Mutations in a minibinder against ribosomal protein uS15

The binder covered a largely helical surface of the small ribosomal subunit protein uS15 from Chloroflexota, where exposed hydrophobic side chains lay among lysines and arginines. The starting design was an acidic minibinder of 92 residues that met this surface mainly with its first two helices and the adjoining loops.

Target sequence: MNQFKVNKKEVKEVFKKHDKDTGSVEFQISQLTNRITVLTDHLRSNPKDNSSKHGMLKLVGKRSRFLSYLRKSNLSIYEGMLTSLGIRR

Starting binder sequence: DDDDLEELLNEFIDEVDEYEDGENISSEAIEVLVDTLDALEVLMESSDGDDPERQKEMIKKTISAIKKLIKKFPKYKSLFEKRLKAFEKKLQ

Predicted complex (target, then binder):
Amino acid sequence: MNQFKVNKKEVKEVFKKHDKDTGSVEFQISQLTNRITVLTDHLRSNPKDNSSKHGMLKLVGKRSRFLSYLRKSNLSIYEGMLTSLGIRR
Amino acid sequence: DDDDLEELLNEFIDEVDEYEDGENISSEAIEVLVDTLDALEVLMESSDGDDPERQKEMIKKTISAIKKLIKKFPKYKSLFEKRLKAFEKKLQ
């Protein structure tokens, strides 16, 4: 019964449209995770590819900082995003 | 390169230190922490060879952070112990 813990968009439909459009937050975390997985597998097979290494370093750091920020500022949204990442397995 | 990797590791260590012992944490958040450890392992492997003493120090820091995670989240001990053993083996 908790698959849509973060679909409260009907509550905010009035006019928060320019305030904090976080509709892409879950998408960005999901995109970062997919890219990190691809680069991890690639780097295991190609450990000398410094370009992929630098890209992976940036993506992992970005995801970690983003999740840390959301954990501190809005635990409810953070928990919903983690559930979405787990469902995507 | 090695500077960016060490910065990433230090940020991870700071995040681990911010969790309180026994803090409620979702299994999904644990998966992100474990995924980050797996990424650090691969990144350290790809940086190998230029400064082995610096690499050993980063591995020791990572081992220390994993031990803190086991203390803070004993329910997930087996997940973190798998990574702990992998990093300890690299130190041999």

All structures were generated by a model, and effects on binding were predicted by evaluating those interfaces, not measured. Each trial applied mutations chosen by a script to the incumbent, the best design up to that point, and was compared with it. Residues belong to the binder unless identified as the target's.

Trial 1. Glu11, in helix 1, was changed to Trp. The glutamate had formed a salt bridge with target Arg65. Predicted affinity decreased sharply, and the variant could not be placed reliably on the target. Tryptophan removed the negative charge and added a bulky ring, either of which could have disturbed the pairing.

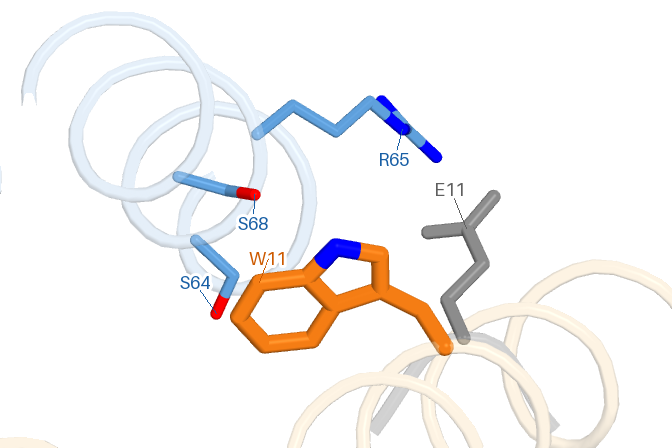
Glu11 to Trp beside target Ser64, Arg65 and Ser68, with the old side chain in gray, the new one in orange and target residues in blue. Each close-up shows one of several predicted models, with close polar atoms joined by dashes; some don't hold up in repeat predictions, and the text doesn't count them.

Trial 2. Val42 to Tyr altered a helix 2 residue that rested against target Leu43 and Arg44. The mutation was predicted to impair binding severely. No dependable complex emerged, perhaps because a space suited to a compact hydrophobic side chain could not accommodate a phenol ring.

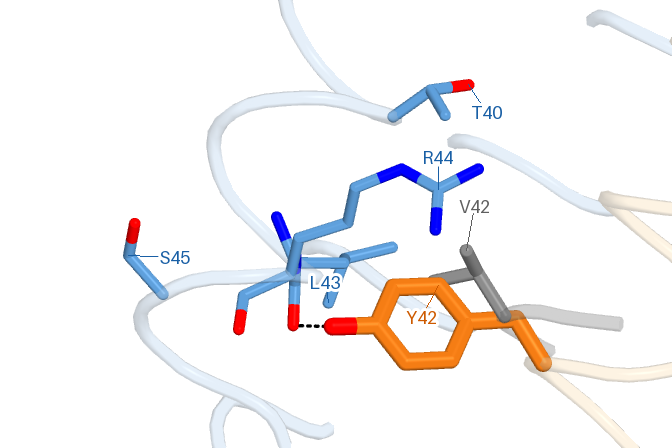
Val42 to Tyr, with target Thr40, Leu43 and Arg44.

Trial 3. Ala29 to Arg lengthened a helix 2 side chain that had only grazed target Tyr78 and Leu82. Predicted affinity fell steeply, leaving the binding mode uncertain. The light contact of alanine may have reflected a shortage of room rather than a cavity waiting to be filled.

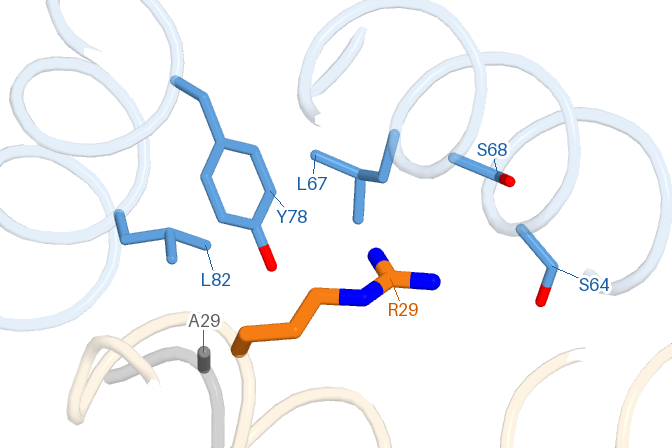
Ala29 to Arg, with target Leu67, Tyr78 and Leu82.

Trial 4. Leu8 to Asn was combined with Ala29 to Glu. Leu8, in helix 1, had lain against target Leu57 and Val60, and Ala29 had lightly touched target Tyr78 and Leu82. The pair was predicted to impair binding greatly, and no convincing arrangement was found. Both mutations put polar groups beside hydrophobic surface, a plausible cost that could not be divided between them.

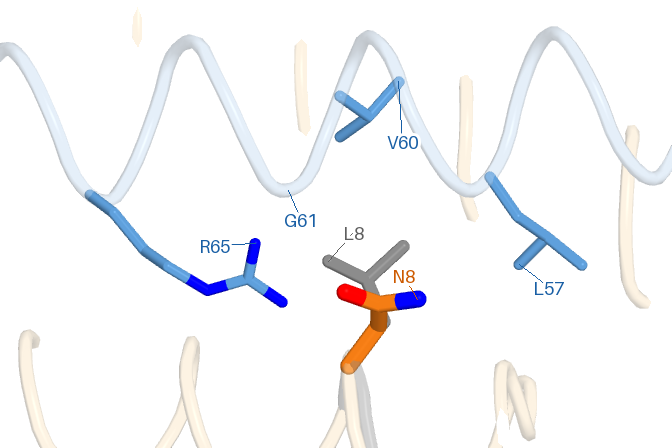
Leu8 to Asn, with target Leu57, Val60 and Gly61.

Trial 5. Asp1 to Glu accompanied Leu43 to Met. The N-terminal aspartate had skimmed target Lys53, His54 and Leu57, while Leu43, in helix 2, had nestled against target Lys53, Met56 and Leu57. A large decrease in affinity was predicted, with no reliable placement of the binder. Loss of the branched shape of leucine seemed the likelier cause, although neither mutation was tested alone.

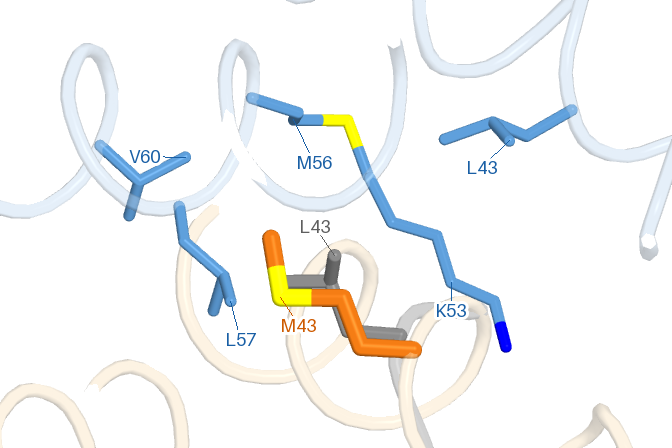
Leu43 to Met, with target Lys53, Met56 and Leu57.

Trial 6. Glu18 to Gln was paired with Ala29 to Met. Glu18, in helix 1, had made a salt bridge with target Lys72, and Ala29 had sat at the edge of target Tyr78 and Leu82. Predicted affinity decreased. Gln18 lost the salt bridge and only brushed target Arg71, while Met29 made no more than glancing contact with target Leu67, Tyr78 and Leu82. A charge pair had apparently been given up for little extra packing.

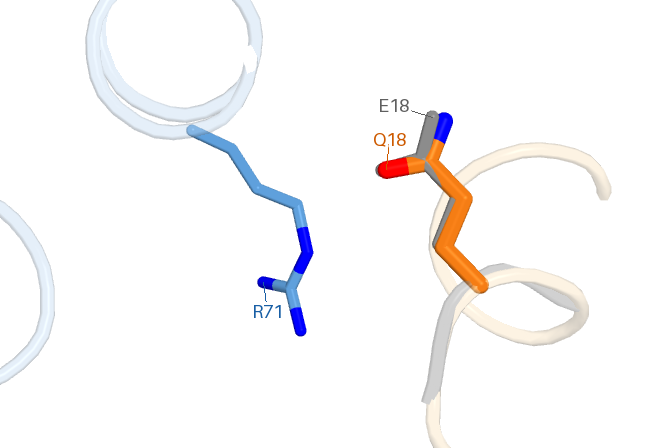
Glu18 to Gln, with target Arg71.

Trial 7. Glu28 to Ala shortened a helix 2 side chain that had leaned on target Leu82 and Thr83. The mutation was predicted to improve binding, and the variant became the incumbent. Ala28 made no persistent target contact in this model, but Thr36 gained a hydrogen bond to target Arg63, and Val42 now also packed against target Thr40. Removing a carboxylate from beside a leucine may have let helix 2 settle more favorably.

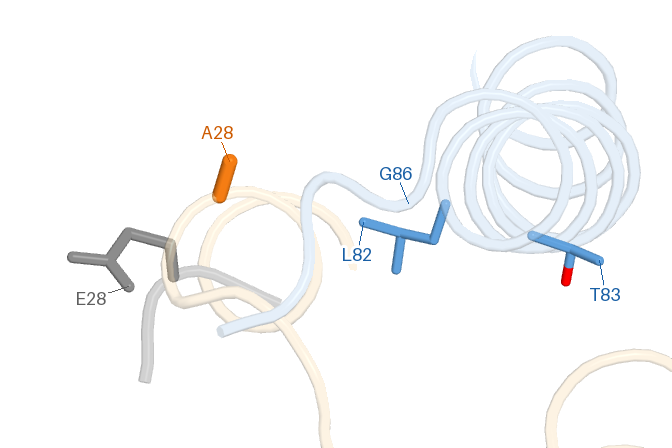
Glu28 to Ala, with target Leu82, Thr83 and Gly86.

Trial 8. Ala39, in helix 2, was changed to Leu. Its methyl group had been in marginal contact with target Ile36, Met56 and Val60. Predicted affinity dropped greatly, and the model gave no trustworthy complex. Leucine matched these neighbors chemically, so its size was the probable difficulty: it may have held the helix away from the target.

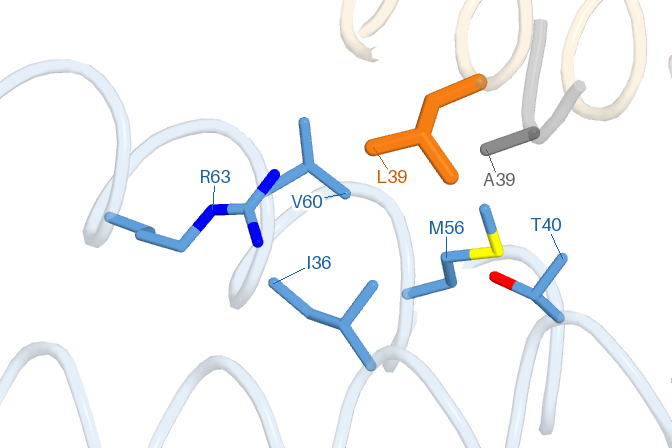
Ala39 to Leu, with target Ile36, Met56 and Val60.

Trial 9. Leu43 to Val and Ser46 to Trp were made together in helix 2. Leu43 had packed against target Lys53, Met56 and Leu57, and Ser46 had lightly met target Leu43, Pro47 and Lys53. The combination was predicted to impair binding severely, and the binder's position became uncertain. Valine may have fallen short of the hydrophobic patch, tryptophan may have crowded its edge, or both.

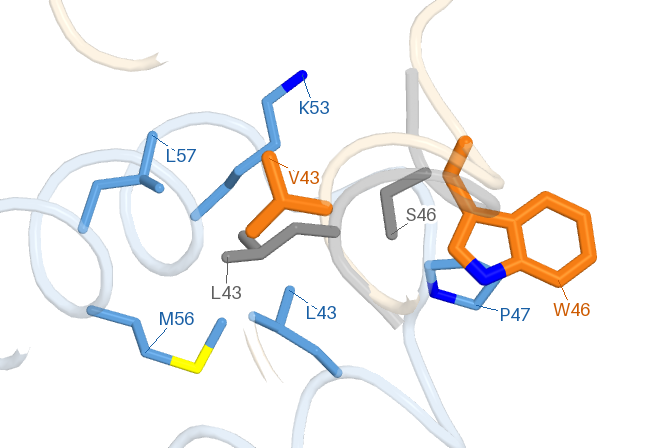
Leu43 to Val and Ser46 to Trp, with target Leu43, Pro47, Lys53, Met56 and Leu57.

Trial 10. Glu11 to Asp was combined with Glu23 to Trp. Glu11 had formed a salt bridge with target Arg65, and Glu23, in the loop after helix 1, had formed another with target Arg71. Predicted affinity decreased substantially. Asp11 had no lasting target contact, and Trp23 lay against target Leu75 and Tyr78. The binder shifted, bringing Glu15 onto target Leu67 and Val32 onto target Ile29, while Leu5 left target Leu57 and Glu18 lost a backbone hydrogen bond with target Arg71. The new packing apparently could not compensate for these losses and both salt bridges.

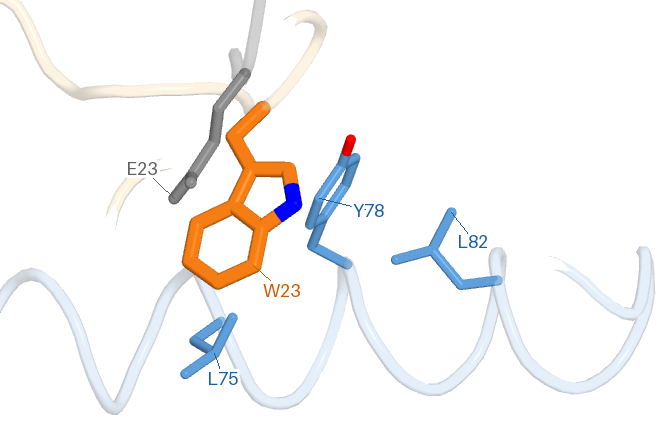
Glu23 to Trp, with target Leu75, Tyr78 and Leu82.

Trial 11. Leu8 to Trp was made alongside Val42 to Tyr. Leu8 had covered target Leu57 and Val60, and Val42 had contacted target Thr40, Leu43 and Arg44. The pair was predicted to impair binding heavily, and no credible complex was obtained. Tyr42 alone had done the same to the starting design, so little could be inferred about Trp8.

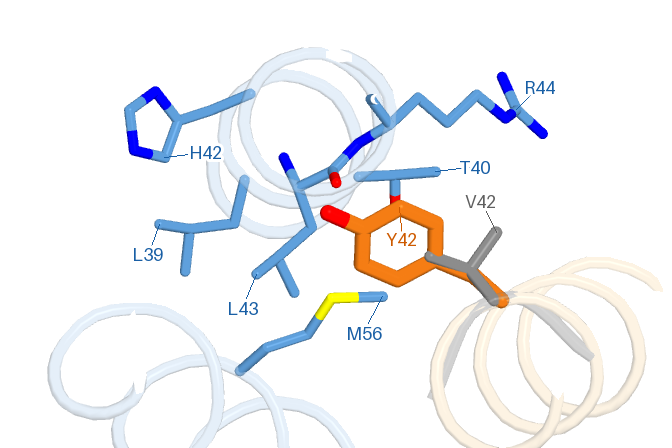
Val42 to Tyr, with target Thr40, Leu43, Arg44 and Met56.

Trial 12. Ser47 to Gln extended a residue in the loop after helix 2 that, in the incumbent, just reached target Lys53. Predicted affinity decreased. Gln47 formed a hydrogen bond with that lysine, but the binder moved: Leu8 parted from target Leu57, Val32 from target Arg63, and Glu18 lost its backbone hydrogen bond with target Arg71. The peripheral bond seemed to come at the expense of the wider fit.

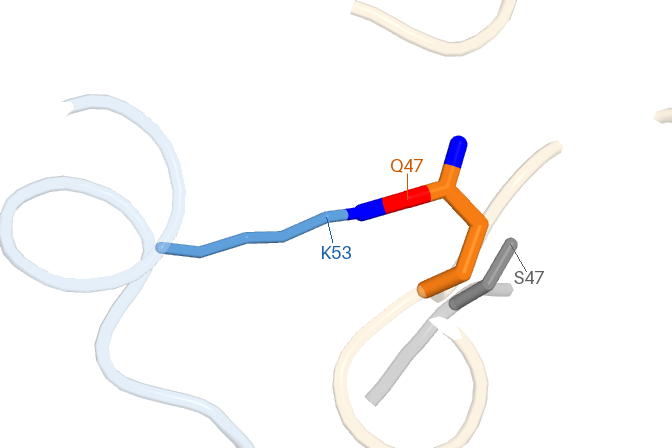
Ser47 to Gln, with target Lys53.

Trial 13. Tyr19 to Phe removed the hydroxyl from a loop residue whose ring lay against target Arg71. This was predicted to impair binding. Phe19 kept that packing, but the Glu18 backbone hydrogen bond with target Arg71 disappeared, as did the contacts of Val32 and Thr36 with target Arg63. The hydroxyl may have helped position the loop, though the local contacts did not explain the distant losses.

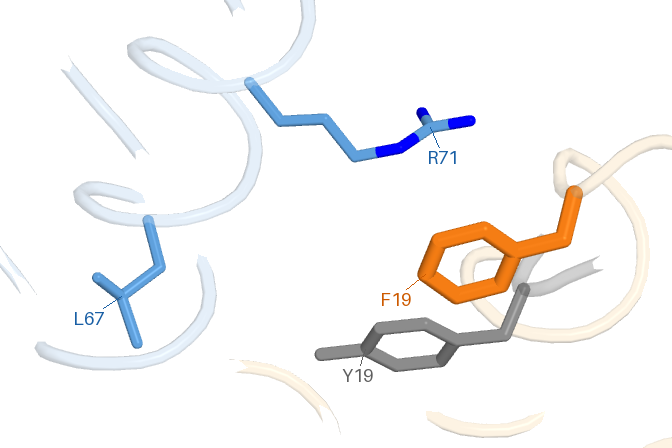
Tyr19 to Phe, with target Leu67 and Arg71.

Trial 14. Asp4 to Gly was paired with Leu79 to Lys. Asp4, in helix 1, had grazed target His54 and Leu57, whereas Leu79, in helix 4, had no consistent target contact. Predicted affinity increased, and both mutations passed into the new incumbent. Gly4 only brushed target Leu57, and Lys79 remained out of contact. The contacts offered no clear explanation, and neither mutation could be credited individually.

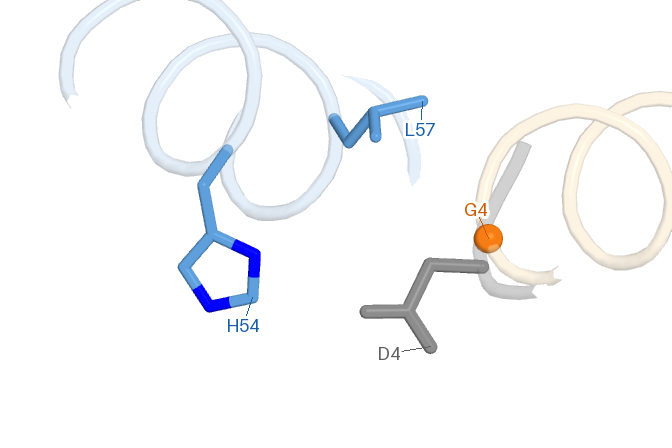
Asp4 to Gly, with target His54 and Leu57.

Trial 15. Leu5 to Trp was combined with Thr36 to Asp. Leu5, in helix 1, had rested on target Leu57, and Thr36, in helix 2, had hydrogen-bonded to target Arg63. Predicted affinity fell sharply, and no well-defined complex remained. Aspartate can pair with arginine, but here its charge would also have been near target Val60. That mismatch or the bulk of tryptophan could have been responsible.

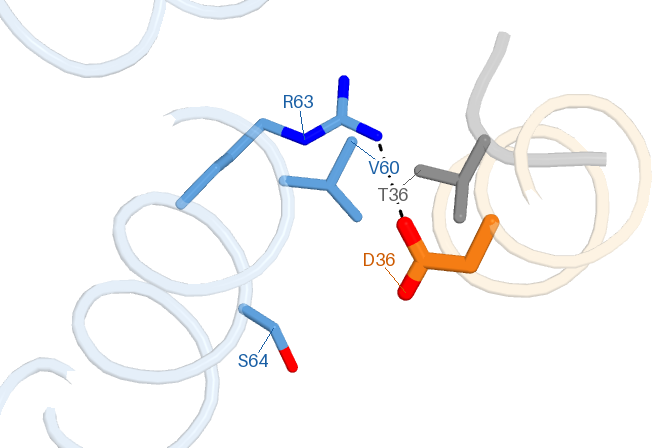
Thr36 to Asp, with target Val60, Arg63 and Ser64.

Trial 16. Val42 to Ser placed a small polar residue where valine had packed against target Thr40, Leu43 and Arg44. The mutation was predicted to impair binding greatly, and the binder could not be positioned with confidence. Together with the tyrosine result, this suggested that the site needed both the modest size and the hydrophobicity of valine.

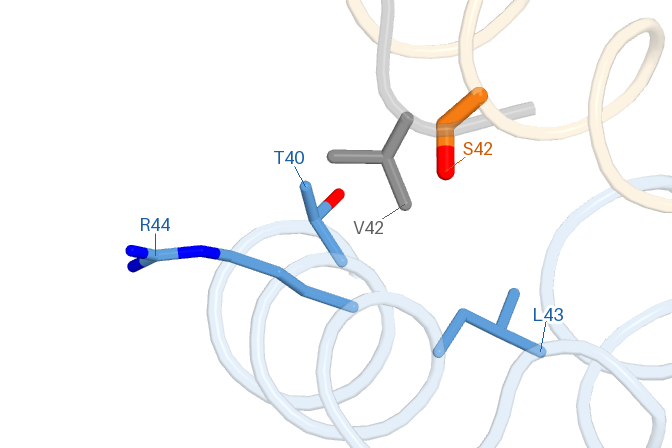
Val42 to Ser, with target Thr40, Leu43 and Arg44.

Trial 17. Asp1 to Ser accompanied Lys79 to Ile. Asp1 had faintly touched target Lys53, His54 and Leu57, and Lys79 had made no steady contact. The pair was predicted to improve binding and was carried forward. Ser1 had no regular target contact, while Ile79 just reached target Arg89. These small differences did not account for the gain or show which mutation mattered.

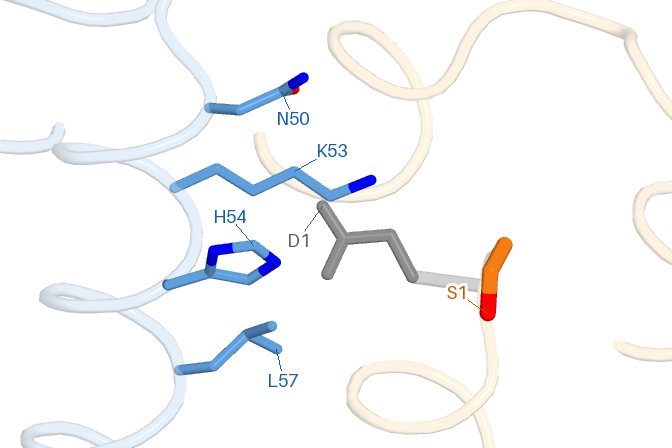
Asp1 to Ser, with target Asn50, Lys53, His54 and Leu57.

Trial 18. Thr36 to Met replaced the helix 2 residue that hydrogen-bonded to target Arg63. Predicted affinity decreased greatly. Met36 packed against target Val60 instead, and Ala39 gained contact with target Met56. The added hydrophobic contact apparently did not make up for losing a short, neutral hydrogen-bonding side chain.

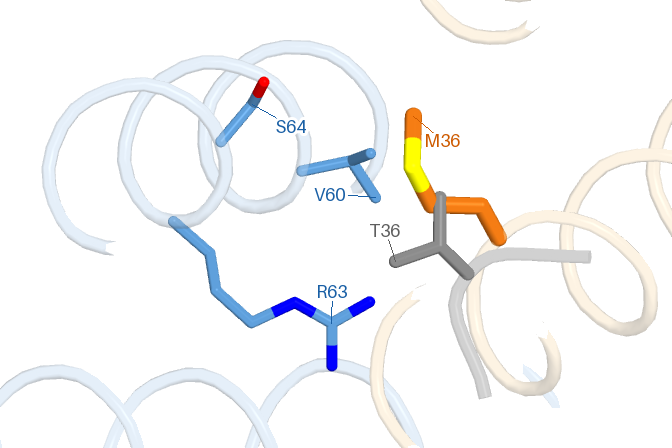
Thr36 to Met, with target Val60, Arg63 and Ser64.

The best design overall was that of trial 17, which differed from the start by Asp1 to Ser, Asp4 to Gly, Glu28 to Ala and Leu79 to Ile. Its predicted affinity was far higher than that of the starting design, and its interface was modelled with confidence. In this model, Ala28 did pack against target Leu82 and Thr83, and Tyr19 hydrogen-bonded to target Tyr78.

Final binder sequence: SDDGLEELLNEFIDEVDEYEDGENISSAAIEVLVDTLDALEVLMESSDGDDPERQKEMIKKTISAIKKLIKKFPKYKSIFEKRLKAFEKKLQ

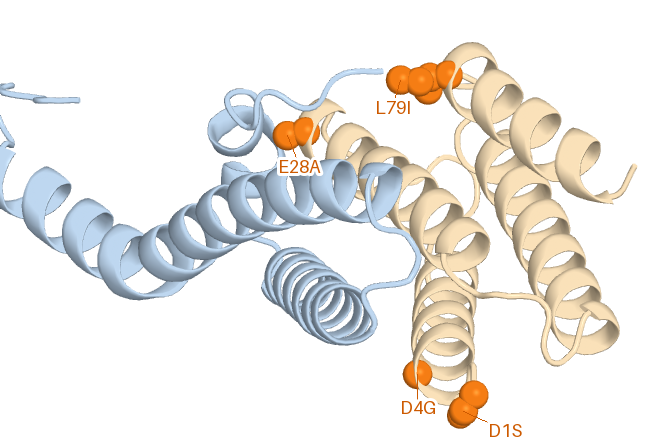
The final complex, with the target in pale blue, the binder in pale orange and side chains that differ from the start as orange spheres.

For this target, the predictions favored closely fitted aliphatic side chains on the hydrophobic surface: Leu5, Leu8 and Leu43 around target Met56, Leu57 and Val60, Val32 on target Arg63 and Leu67, and Val42 on target Leu43 and Arg44. Alanine was preferred at positions 28 and 29, beside target Tyr78 and Leu82, and at position 39. The basic residues were met by Glu11 at target Arg65, Glu18 at target Lys72, Glu23 and Tyr19 at target Arg71, and Asp35 and Thr36 at target Arg63. The evidence was most direct at positions 11, 19, 28, 29, 36, 39, 42 and 47, which were each mutated alone. The predictions argued against enlarging Ala29, Ala39 or Ser47, placing aromatic or polar residues at position 42, and trading salt bridges or the Thr36 hydrogen bond for bulk. Despite the target's positive charge, they favored acidic residues where a basic partner was well within reach, and every retained variant had shed one that lacked a salt bridge.